Biochemist: The target is the UPF0102 protein CLV93_102361 from Prolixibacteraceae, with this sequence: MTRKSRELGEKGEQIAADYLTRKGYRIIERNWIFDHKELDIIAYDGDDLVFVEVKTRTGYQYEHPLEAISSGKIRNLVTAADIFLRMRNLDVESRFDVITVVFYGEKFELQHYPGAFIPPVN

The starting nanobody, numbered sequentially rather than by an antibody scheme, is: QVQLVESGGGMVQPGGSLRLSCAASGFTFSDYLMSWVRRAPGKGPEWVSYINGKGNLKLYADSVKGRFTISRDNAKNTLYLQMNSLKPEDTALYYCARTNLYDPDKEYWGQGTQVTVSS

This is the structural model for those sequences.
Amino acid sequence: MTRKSRELGEKGEQIAADYLTRKGYRIIERNWIFDHKELDIIAYDGDDLVFVEVKTRTGYQYEHPLEAISSGKIRNLVTAADIFLRMRNLDVESRFDVITVVFYGEKFELQHYPGAFIPPVN
Amino acid sequence: QVQLVESGGGMVQPGGSLRLSCAASGFTFSDYLMSWVRRAPGKGPEWVSYINGKGNLKLYADSVKGRFTISRDNAKNTLYLQMNSLKPEDTALYYCARTNLYDPDKEYWGQGTQVTVSS
């Protein structure tokens, strides 16, 4: 992972966090890590707990926003979310969302995909 | 001895509904993530849905989102799949599975229940 890529990802995550806040979500955790599993943003959308995966890209190339989430990544995300719910004794309904942030120089485009997740099948 | 027994399959017309059930025994049902997996003729397994042990984290394949609903009744050791707005592409053998997110080779599967959607 290059320095530019890491910095871009951090910027993209902040943009996503700001977007969620403006949409009325209440962010409760960012970059939550347990047992080598990581969740990017955890937020309430009303009474629902939402686990948000943030994907950051550069360019003007055509891309499918839900591509490239491997079955192993999905398994890790589901495991992390289940652990989070158990550790916090939460009995709330929950879901996964994806946010994509695409940079074109200093400008960006953000897209929010509620409930969008690729199945973890071999 | 882990046992998973699916039921509720059958033949329906497009647009119809079915409710699948999976009776579980031989383990502490509420401790485990459960899933539905399907196999269409001549194809490999396709994941349909997950539900965690508490029932408060539910995931769906894009192909069924908005039409299928997974649920569980931990008091009855039963997993459910409500299938609405059925399409011919949903024709498959549907399996109930006790999911192991750490090791897929340690998943337990039922024998399946056939769902056929045709005119």
């Amino acid at each position: 992972m290059t320095r530019k890529s890491r910095e871009l990802g951090e910027k993209g995550e902040q943009i996503a966090a700001d977007y969620l806040t403006r949409k009325g979500y209440r962010i409760i955790e960012r970059n939550w890590i347990f047992d080598h599993k990581e969740l990017d943003i955890i937020a309430y959308d009303g009474d629902d707990l939402v686990f948000v995966e943030v994907k950051t890209r550069t360019g003007y190339q055509y891309e499918h926003p839900l591509e490239a989430i491997s079955s192993g990544k999905i398994r890790n995300l589901v495991t992390a979310a289940d652990i989070f719910l158990r550790m916090r004794n939460l009995d709330v309904e929950s879901r996964f969302d994806v946010i994509t942030v695409v940079f074109y120089g200093e400008k960006f485009e953000l897209q929010h995909y509620p409930g969008a997740f690729i199945p973890p099948v071999n | 001895q882990v046992q998973l027994v699916e039921s509720g399959g059958g033949m329906v017309q497009p647009g119809g509904s079915l409710r699948l059930s999976c009776a579980a025994s031989g383990f502490t049902f509420s401790d485990y993530l459960m899933s539905w997996v399907r196999r269409a003729p001549g194809k490999g397994p396709e994941w349909v849905s997950y539900i965690n042990g508490k029932g408060n984290l539910k995931l769906y394949a894009d192909s069924v989102k908005g039409r299928f609903t997974i649920s569980r009744d931990n008091a009855k050791n039963t997993l459910y799949l409500q299938m609405n707005s059925l399409k011919p592409e949903d024709t498959a053998l549907y399996y109930c599975a006790r999911t192991n997110l750490y090791d897929p080779d340690k998943e337990y599967w039922g024998q399946g229940t056939q769902v056929t959607v045709s005119s």

Structural biologist: All structures and outcomes here are computed predictions, with no binding measurements behind them.

Biochemist: What happens when the nanobody gets N to S at position 56 and L to W at position 101?

Structural biologist: Predicted affinity is far lower than for the parent, the best design so far. N56 in CDR2 hydrogen-bonds to the backbone of target L90 and V92, while L101 in CDR3 rests against the target's helical V78 and T79. Serine may be too short or tryptophan too bulky, but the variant has no reliable pose, and the two effects cannot be separated.

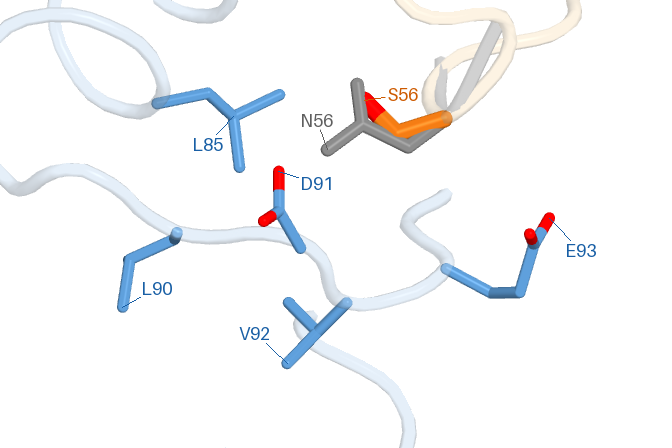
N to S at position 56, overlaid on the parent's pose near target L90 and V92, with the old side chain gray, the new one orange and target residues blue. The close-ups each come from a single predicted structure, whose polar contacts are dashed; the discussion ignores those that don't recur across predictions.

Biochemist: How about Y to F at position 102?

Structural biologist: That variant is predicted to bind worse. Y102 in CDR3 lies against target T79. Phenylalanine keeps the ring and drops the hydroxyl, which suggests the hydroxyl matters. However, the parent shows no hydrogen bond for it and the new pose is uncertain, so the contacts leave the loss unexplained.

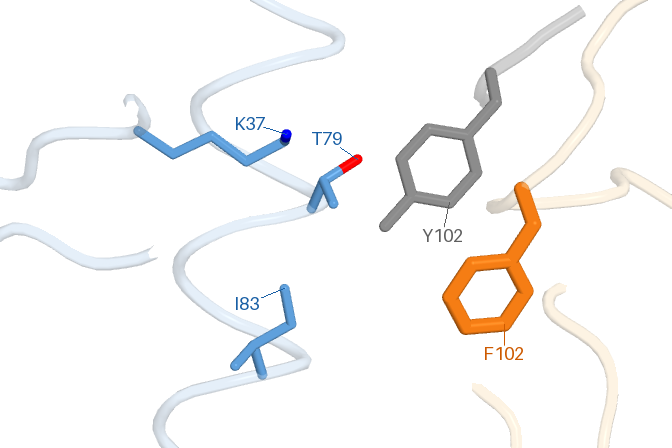
Y to F at position 102, overlaid on the parent's pose beside target K37, T79 and I83.

Biochemist: And N to F at position 56?

Structural biologist: It is inferior by the score. Asparagine's amide bonds to the backbone of target L90 and V92, which a phenyl ring cannot do. I infer that this stretch prefers a polar partner, though the variant cannot be placed with confidence.

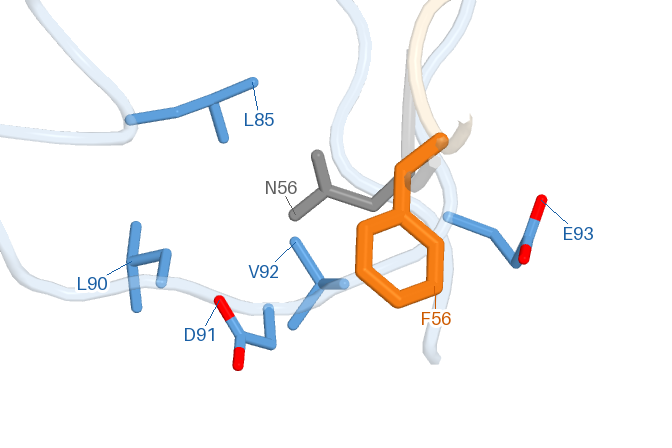
N to F at position 56, with target L90, D91 and V92.

Biochemist: What does L to H at position 57 do?

Structural biologist: Predicted affinity is much lower. L57 in CDR2 nestles against target A81, S94 and F96, between a helix and a strand. No dependable pose emerges for histidine, but a rigid, polar ring probably suits this largely nonpolar spot poorly.

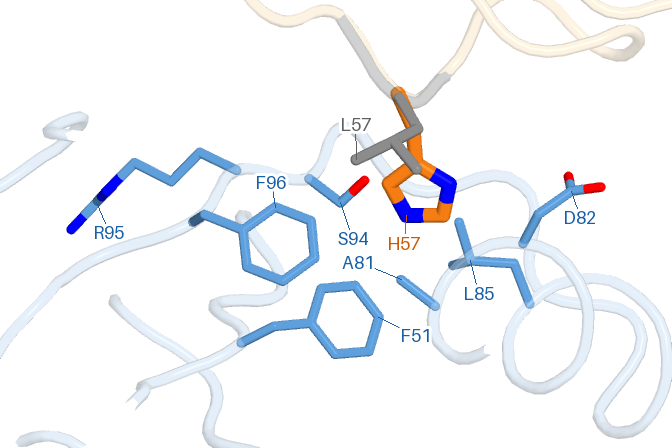
L to H at position 57, overlaid on the parent's pose among target A81, S94 and F96.

Biochemist: Suppose Y to N at position 50 comes with N to R at position 56.

Structural biologist: The pair is predicted to bind worse. In the parent's CDR2, Y50 only grazes target R75, and N56 bonds to the target backbone. The variant gives up an aromatic ring and swaps a compact amide for a long, charged chain. Its pose is unresolved, and neither mutation can be blamed alone.

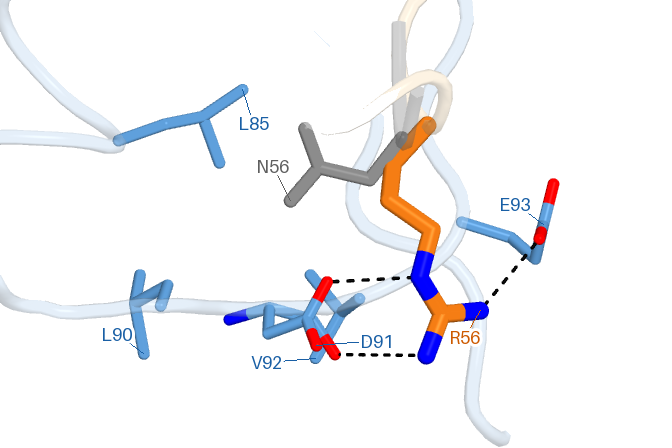
N to R at position 56, near target D91, V92 and E93.

Biochemist: What about L to D at position 57?

Structural biologist: By the score it is far inferior, and its placement is uncertain. Aspartate would bring a charge to where leucine meets target A81 and F96, and burying a charge is costly. Together with the histidine result, this points to a need for a hydrophobic side chain.

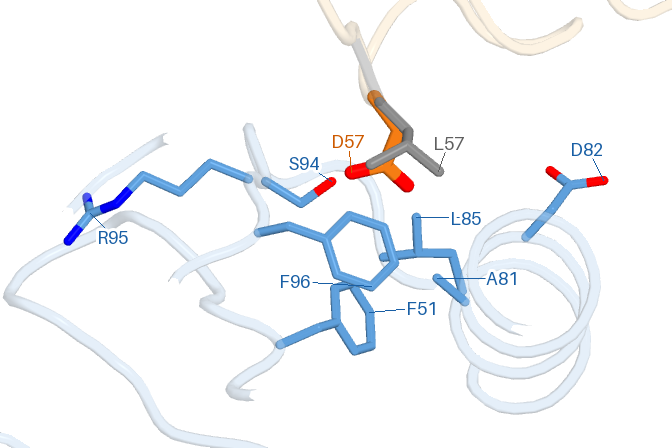
L to D at position 57, overlaid on the parent's pose by target A81, D82 and F96.

Biochemist: And L to K at position 33 with L to Y at position 101?

Structural biologist: This variant is predicted to bind far worse. L33 in CDR1 brushes target V78 and D82, and L101 covers V78 and T79 on the same helix. Either a charge or a large ring might fit badly there, but with two mutations and no trustworthy pose, the cause stays open.

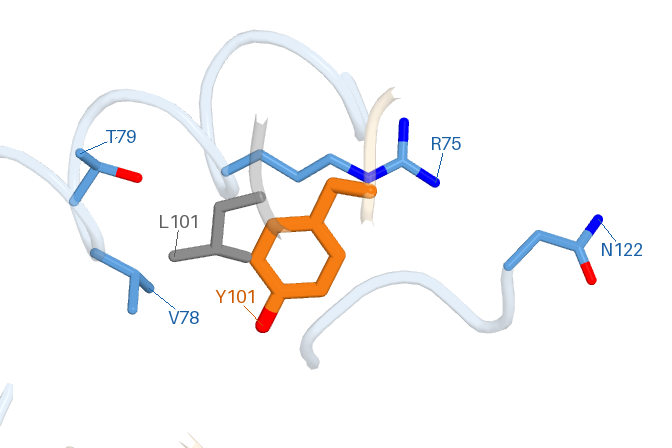
L to Y at position 101, with target R75, V78 and T79.

Biochemist: How does E to D at position 107 fare?

Structural biologist: Predicted affinity is higher, so this becomes the parent. Both acids form a salt bridge from CDR3 to target R75, and binder N52 now also packs against target D82. Aspartate is one methylene shorter, which may hold the charge pair with less flexibility or seat the nanobody more snugly.

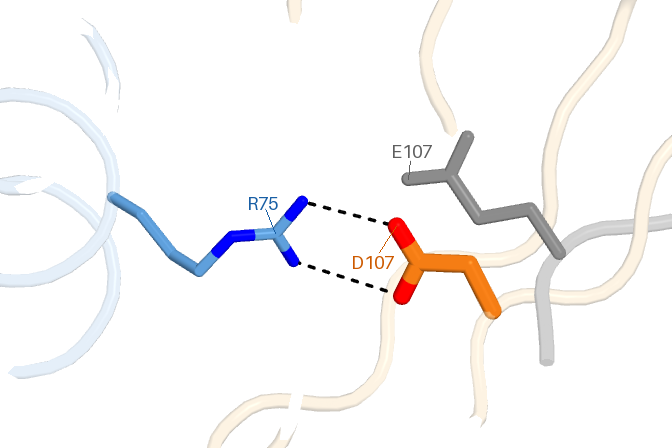
E to D at position 107, beside target R75.

Biochemist: On that parent, what comes of N to P at position 52?

Structural biologist: The variant is far inferior by the score and lacks a credible pose. N52 in CDR2 both touches target D82 and hydrogen-bonds to it. Proline cannot donate that bond, and its constrained backbone may also distort the loop.

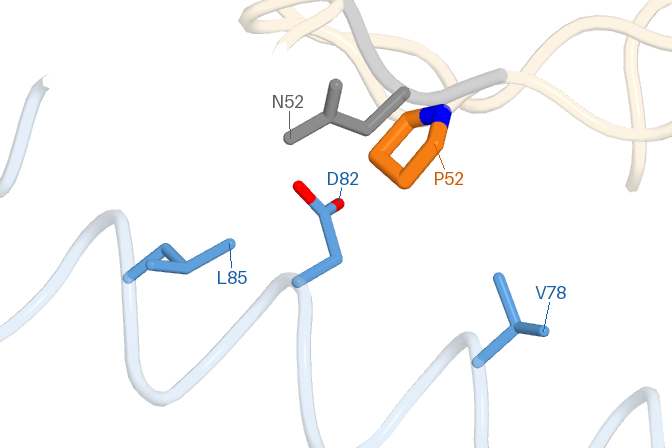
N to P at position 52, near target V78, D82 and L85.

Biochemist: What about K to D at position 54?

Structural biologist: It is predicted to bind worse. K54 in CDR2 forms a salt bridge with target D91, whereas aspartate merely skims target R86. Reversing the charge removes that pairing and probably adds repulsion from the acidic target loop.

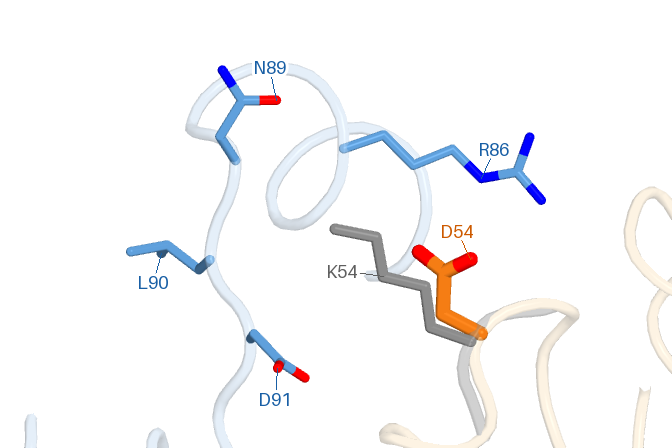
K to D at position 54, with target R86 and D91.

Biochemist: And L to P at position 101?

Structural biologist: Predicted affinity is far higher, and proline is carried forward alongside D107. Like leucine, it sits against target T79, but its backbone adds a hydrogen bond to that residue. Binder Y102 also gains contact with target K37. Proline's ring may hold CDR3 in a shape that presents its carbonyl to the helix.

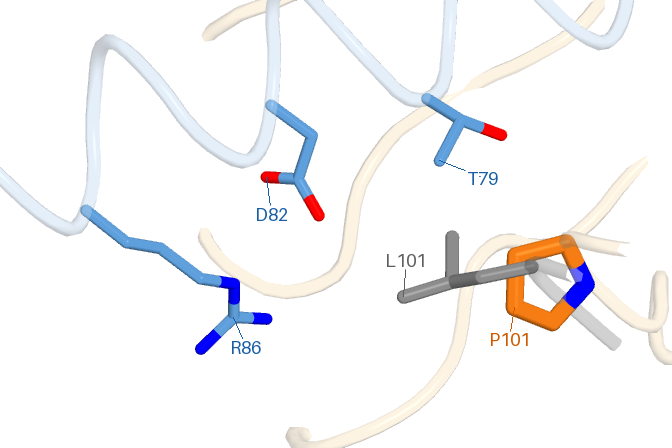
L to P at position 101, near target T79, D82 and R86.

Biochemist: What is the effect of Y to E at position 50?

Structural biologist: The variant is predicted to bind much worse. In the current parent, Y50 leans on target I74 and V78, two hydrophobic helix residues. Glutamate offers them a charge in place of a broad ring, a likely mismatch, although its own pose is unreliable.

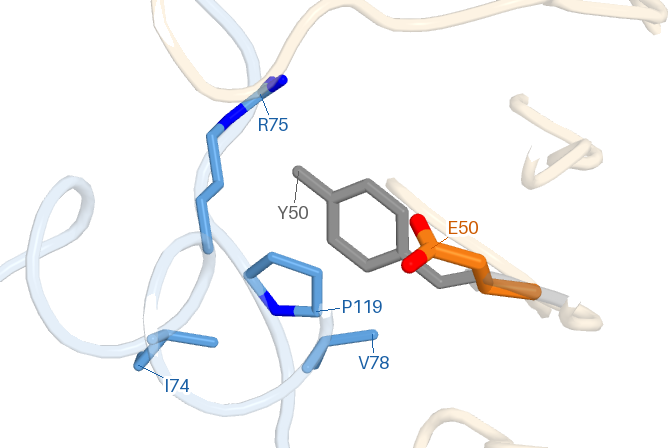
Y to E at position 50, with target I74, R75 and V78.

Biochemist: What if the parent takes D to E at position 107?

Structural biologist: Predicted affinity is lower, so aspartate stays. The salt bridge to target R75 survives, but binder L57 loses contact with target F51, and binder Y102 with target K37. The shorter acid is favored in both backgrounds, suggesting that its length influences how the rest of the interface settles.

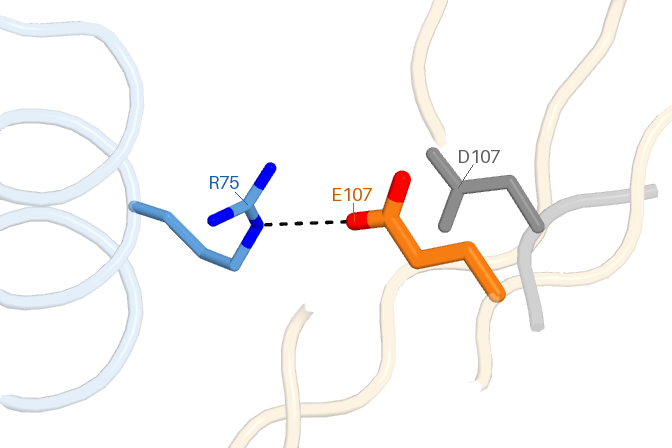
D to E at position 107, beside target R75.

Biochemist: How about L to N at position 57 plus L to H at position 59?

Structural biologist: That combination is far inferior by the score, with no clear placement. These CDR2 leucines share target V78 and F96, with L57 also reaching target F51, A81 and S94, and L59 reaching target F117. Polar replacements presumably cover this hydrophobic patch poorly. Given the earlier losses at position 57, the contribution of position 59 is unclear.

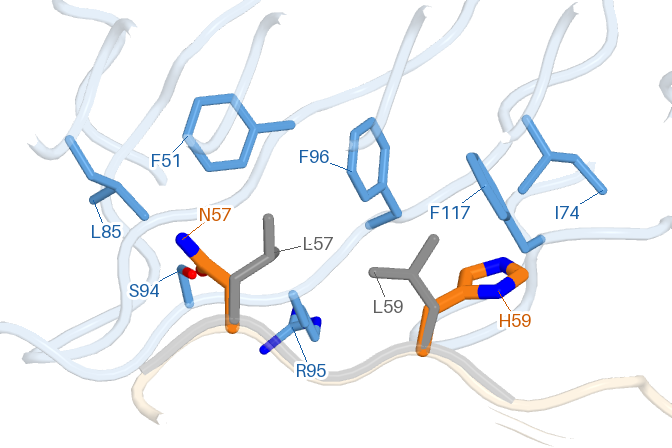
L to N at position 57 and L to H at position 59, overlaid on the parent's pose near target F51, F96 and F117.

Biochemist: And G to Q at position 53?

Structural biologist: Predicted affinity is far lower. G53 in CDR2 makes only glancing contact with target R86, so lost contacts hardly explain it, and the variant's pose is in doubt. Perhaps there is no room for a side chain, or the turn needs backbone angles that favor glycine.

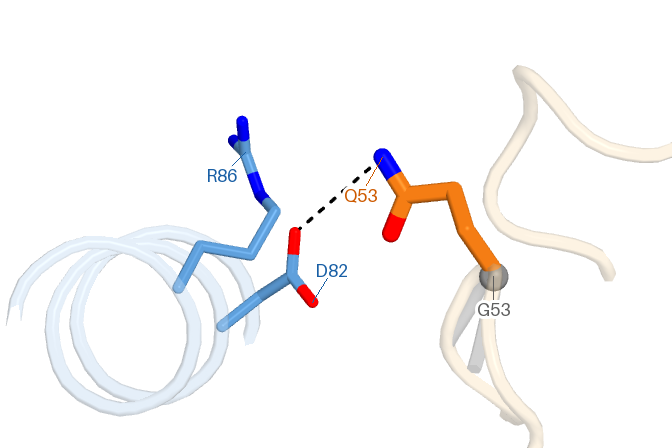
G to Q at position 53, with target D82 and R86.

Biochemist: What follows from S to Q at position 30 with P to L at position 104?

Structural biologist: It is predicted to bind far worse. In CDR1, S30 grazes target R86, while glutamine finds no lasting partner. In CDR3, leucine keeps proline's contact with target R75 and adds V78. Other contacts appear, including a salt bridge from binder K58 to target E93, but binder L33 leaves target V78, and binder W47 and Y50 leave target I74. That lost helix packing may outweigh the gains, though neither mutation is isolated.

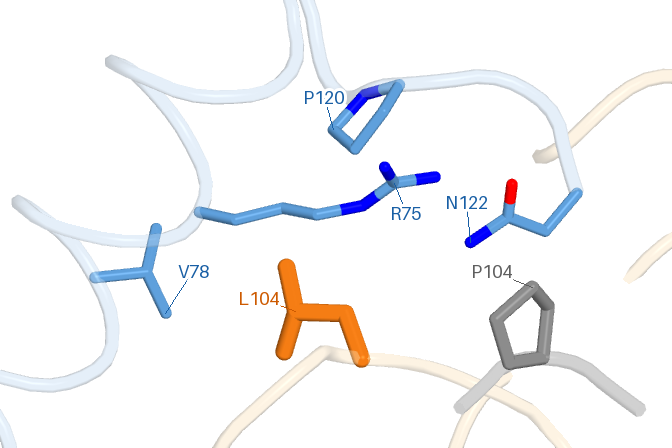
P to L at position 104, with the parent overlaid on the variant's pose near target R75 and V78.

Biochemist: What about L to N at position 33 with K to D at position 54?

Structural biologist: By the score, the pair is far inferior, and no convincing pose results. The parent's L33 touches target V78, and its K54 pairs with target D91. The charge reversal is already unfavorable alone in an earlier parent, and removing a hydrophobic contact may compound it.

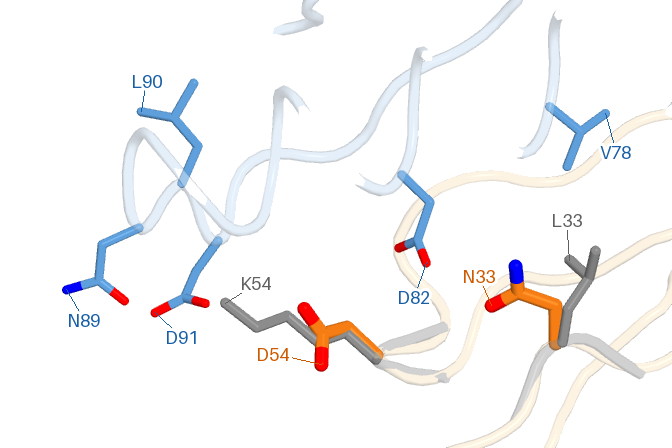
L to N at position 33 and K to D at position 54, overlaid on the parent's pose near target V78 and D91.

Biochemist: And N to R at position 56 with L to V at position 59?

Structural biologist: This variant is predicted to bind better and becomes the parent. R56 keeps the backbone pairing with target S94. In place of asparagine's bonds to target L90 and V92, it bonds to the backbone of D91, lies along that loop, and forms salt bridges with D91 and E93. V59 retains leucine's contacts with target V78, F96 and F117.

The pose also shifts: binder L33 gains target T79 and D82, and binder W47 gains target S71, while binder N52 loses target D82 and binder Y50 loses target I74. Arginine's match to the acidic loop is a plausible reason for the gain, but it also appears in the inferior variant with asparagine at position 50, so the credit belongs to the pair.

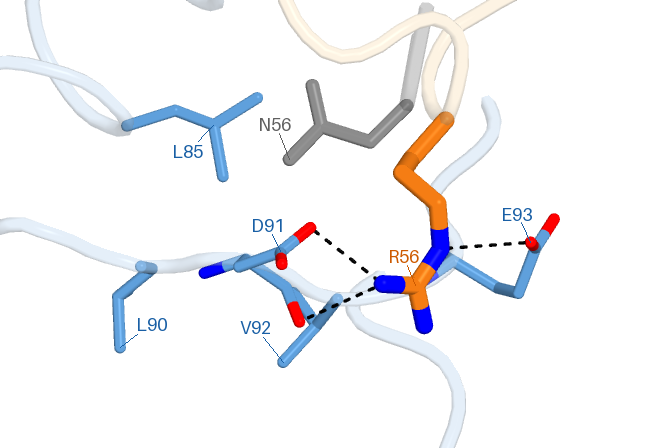
N to R at position 56, alongside target D91, V92 and E93.

Biochemist: Which design is best overall?

Structural biologist: That variant, carrying R56, V59, P101 and D107. Its predicted affinity is far higher than the starting nanobody's, and its interface is modelled with confidence. The sequence is: QVQLVESGGGMVQPGGSLRLSCAASGFTFSDYLMSWVRRAPGKGPEWVSYINGKGRLKVYADSVKGRFTISRDNAKNTLYLQMNSLKPEDTALYYCARTNPYDPDKDYWGQGTQVTVSS

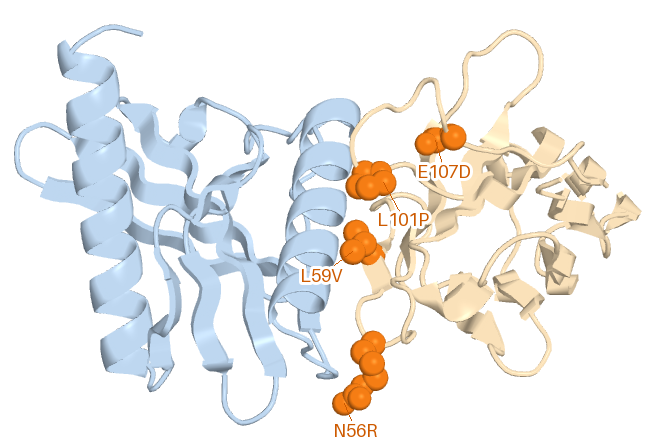
The whole final complex, with the target pale blue, the binder pale orange and side chains that differ from the start as orange spheres.

Biochemist: So what does this target want from a binder?

Structural biologist: The predictions favor hydrophobic cover for target V78, F96 and F117, supplied by binder L33, Y50, L57 and an aliphatic residue at position 59. Beside target D91 and E93, they favor positive side chains: K54, and R56 when paired with V59, along with backbone pairing to target S94. In CDR3, they favor proline at position 101 against target T79, tyrosine over phenylalanine at 102, and the shorter acid, aspartate, at 107 opposite target R75.

They disfavor polar or charged residues at binder position 57, acids at 50 and 54, phenylalanine at 56, proline at 52 and glutamine in place of G53. Keeping binder L33 and P104 also looks prudent, although that evidence comes only from paired mutations.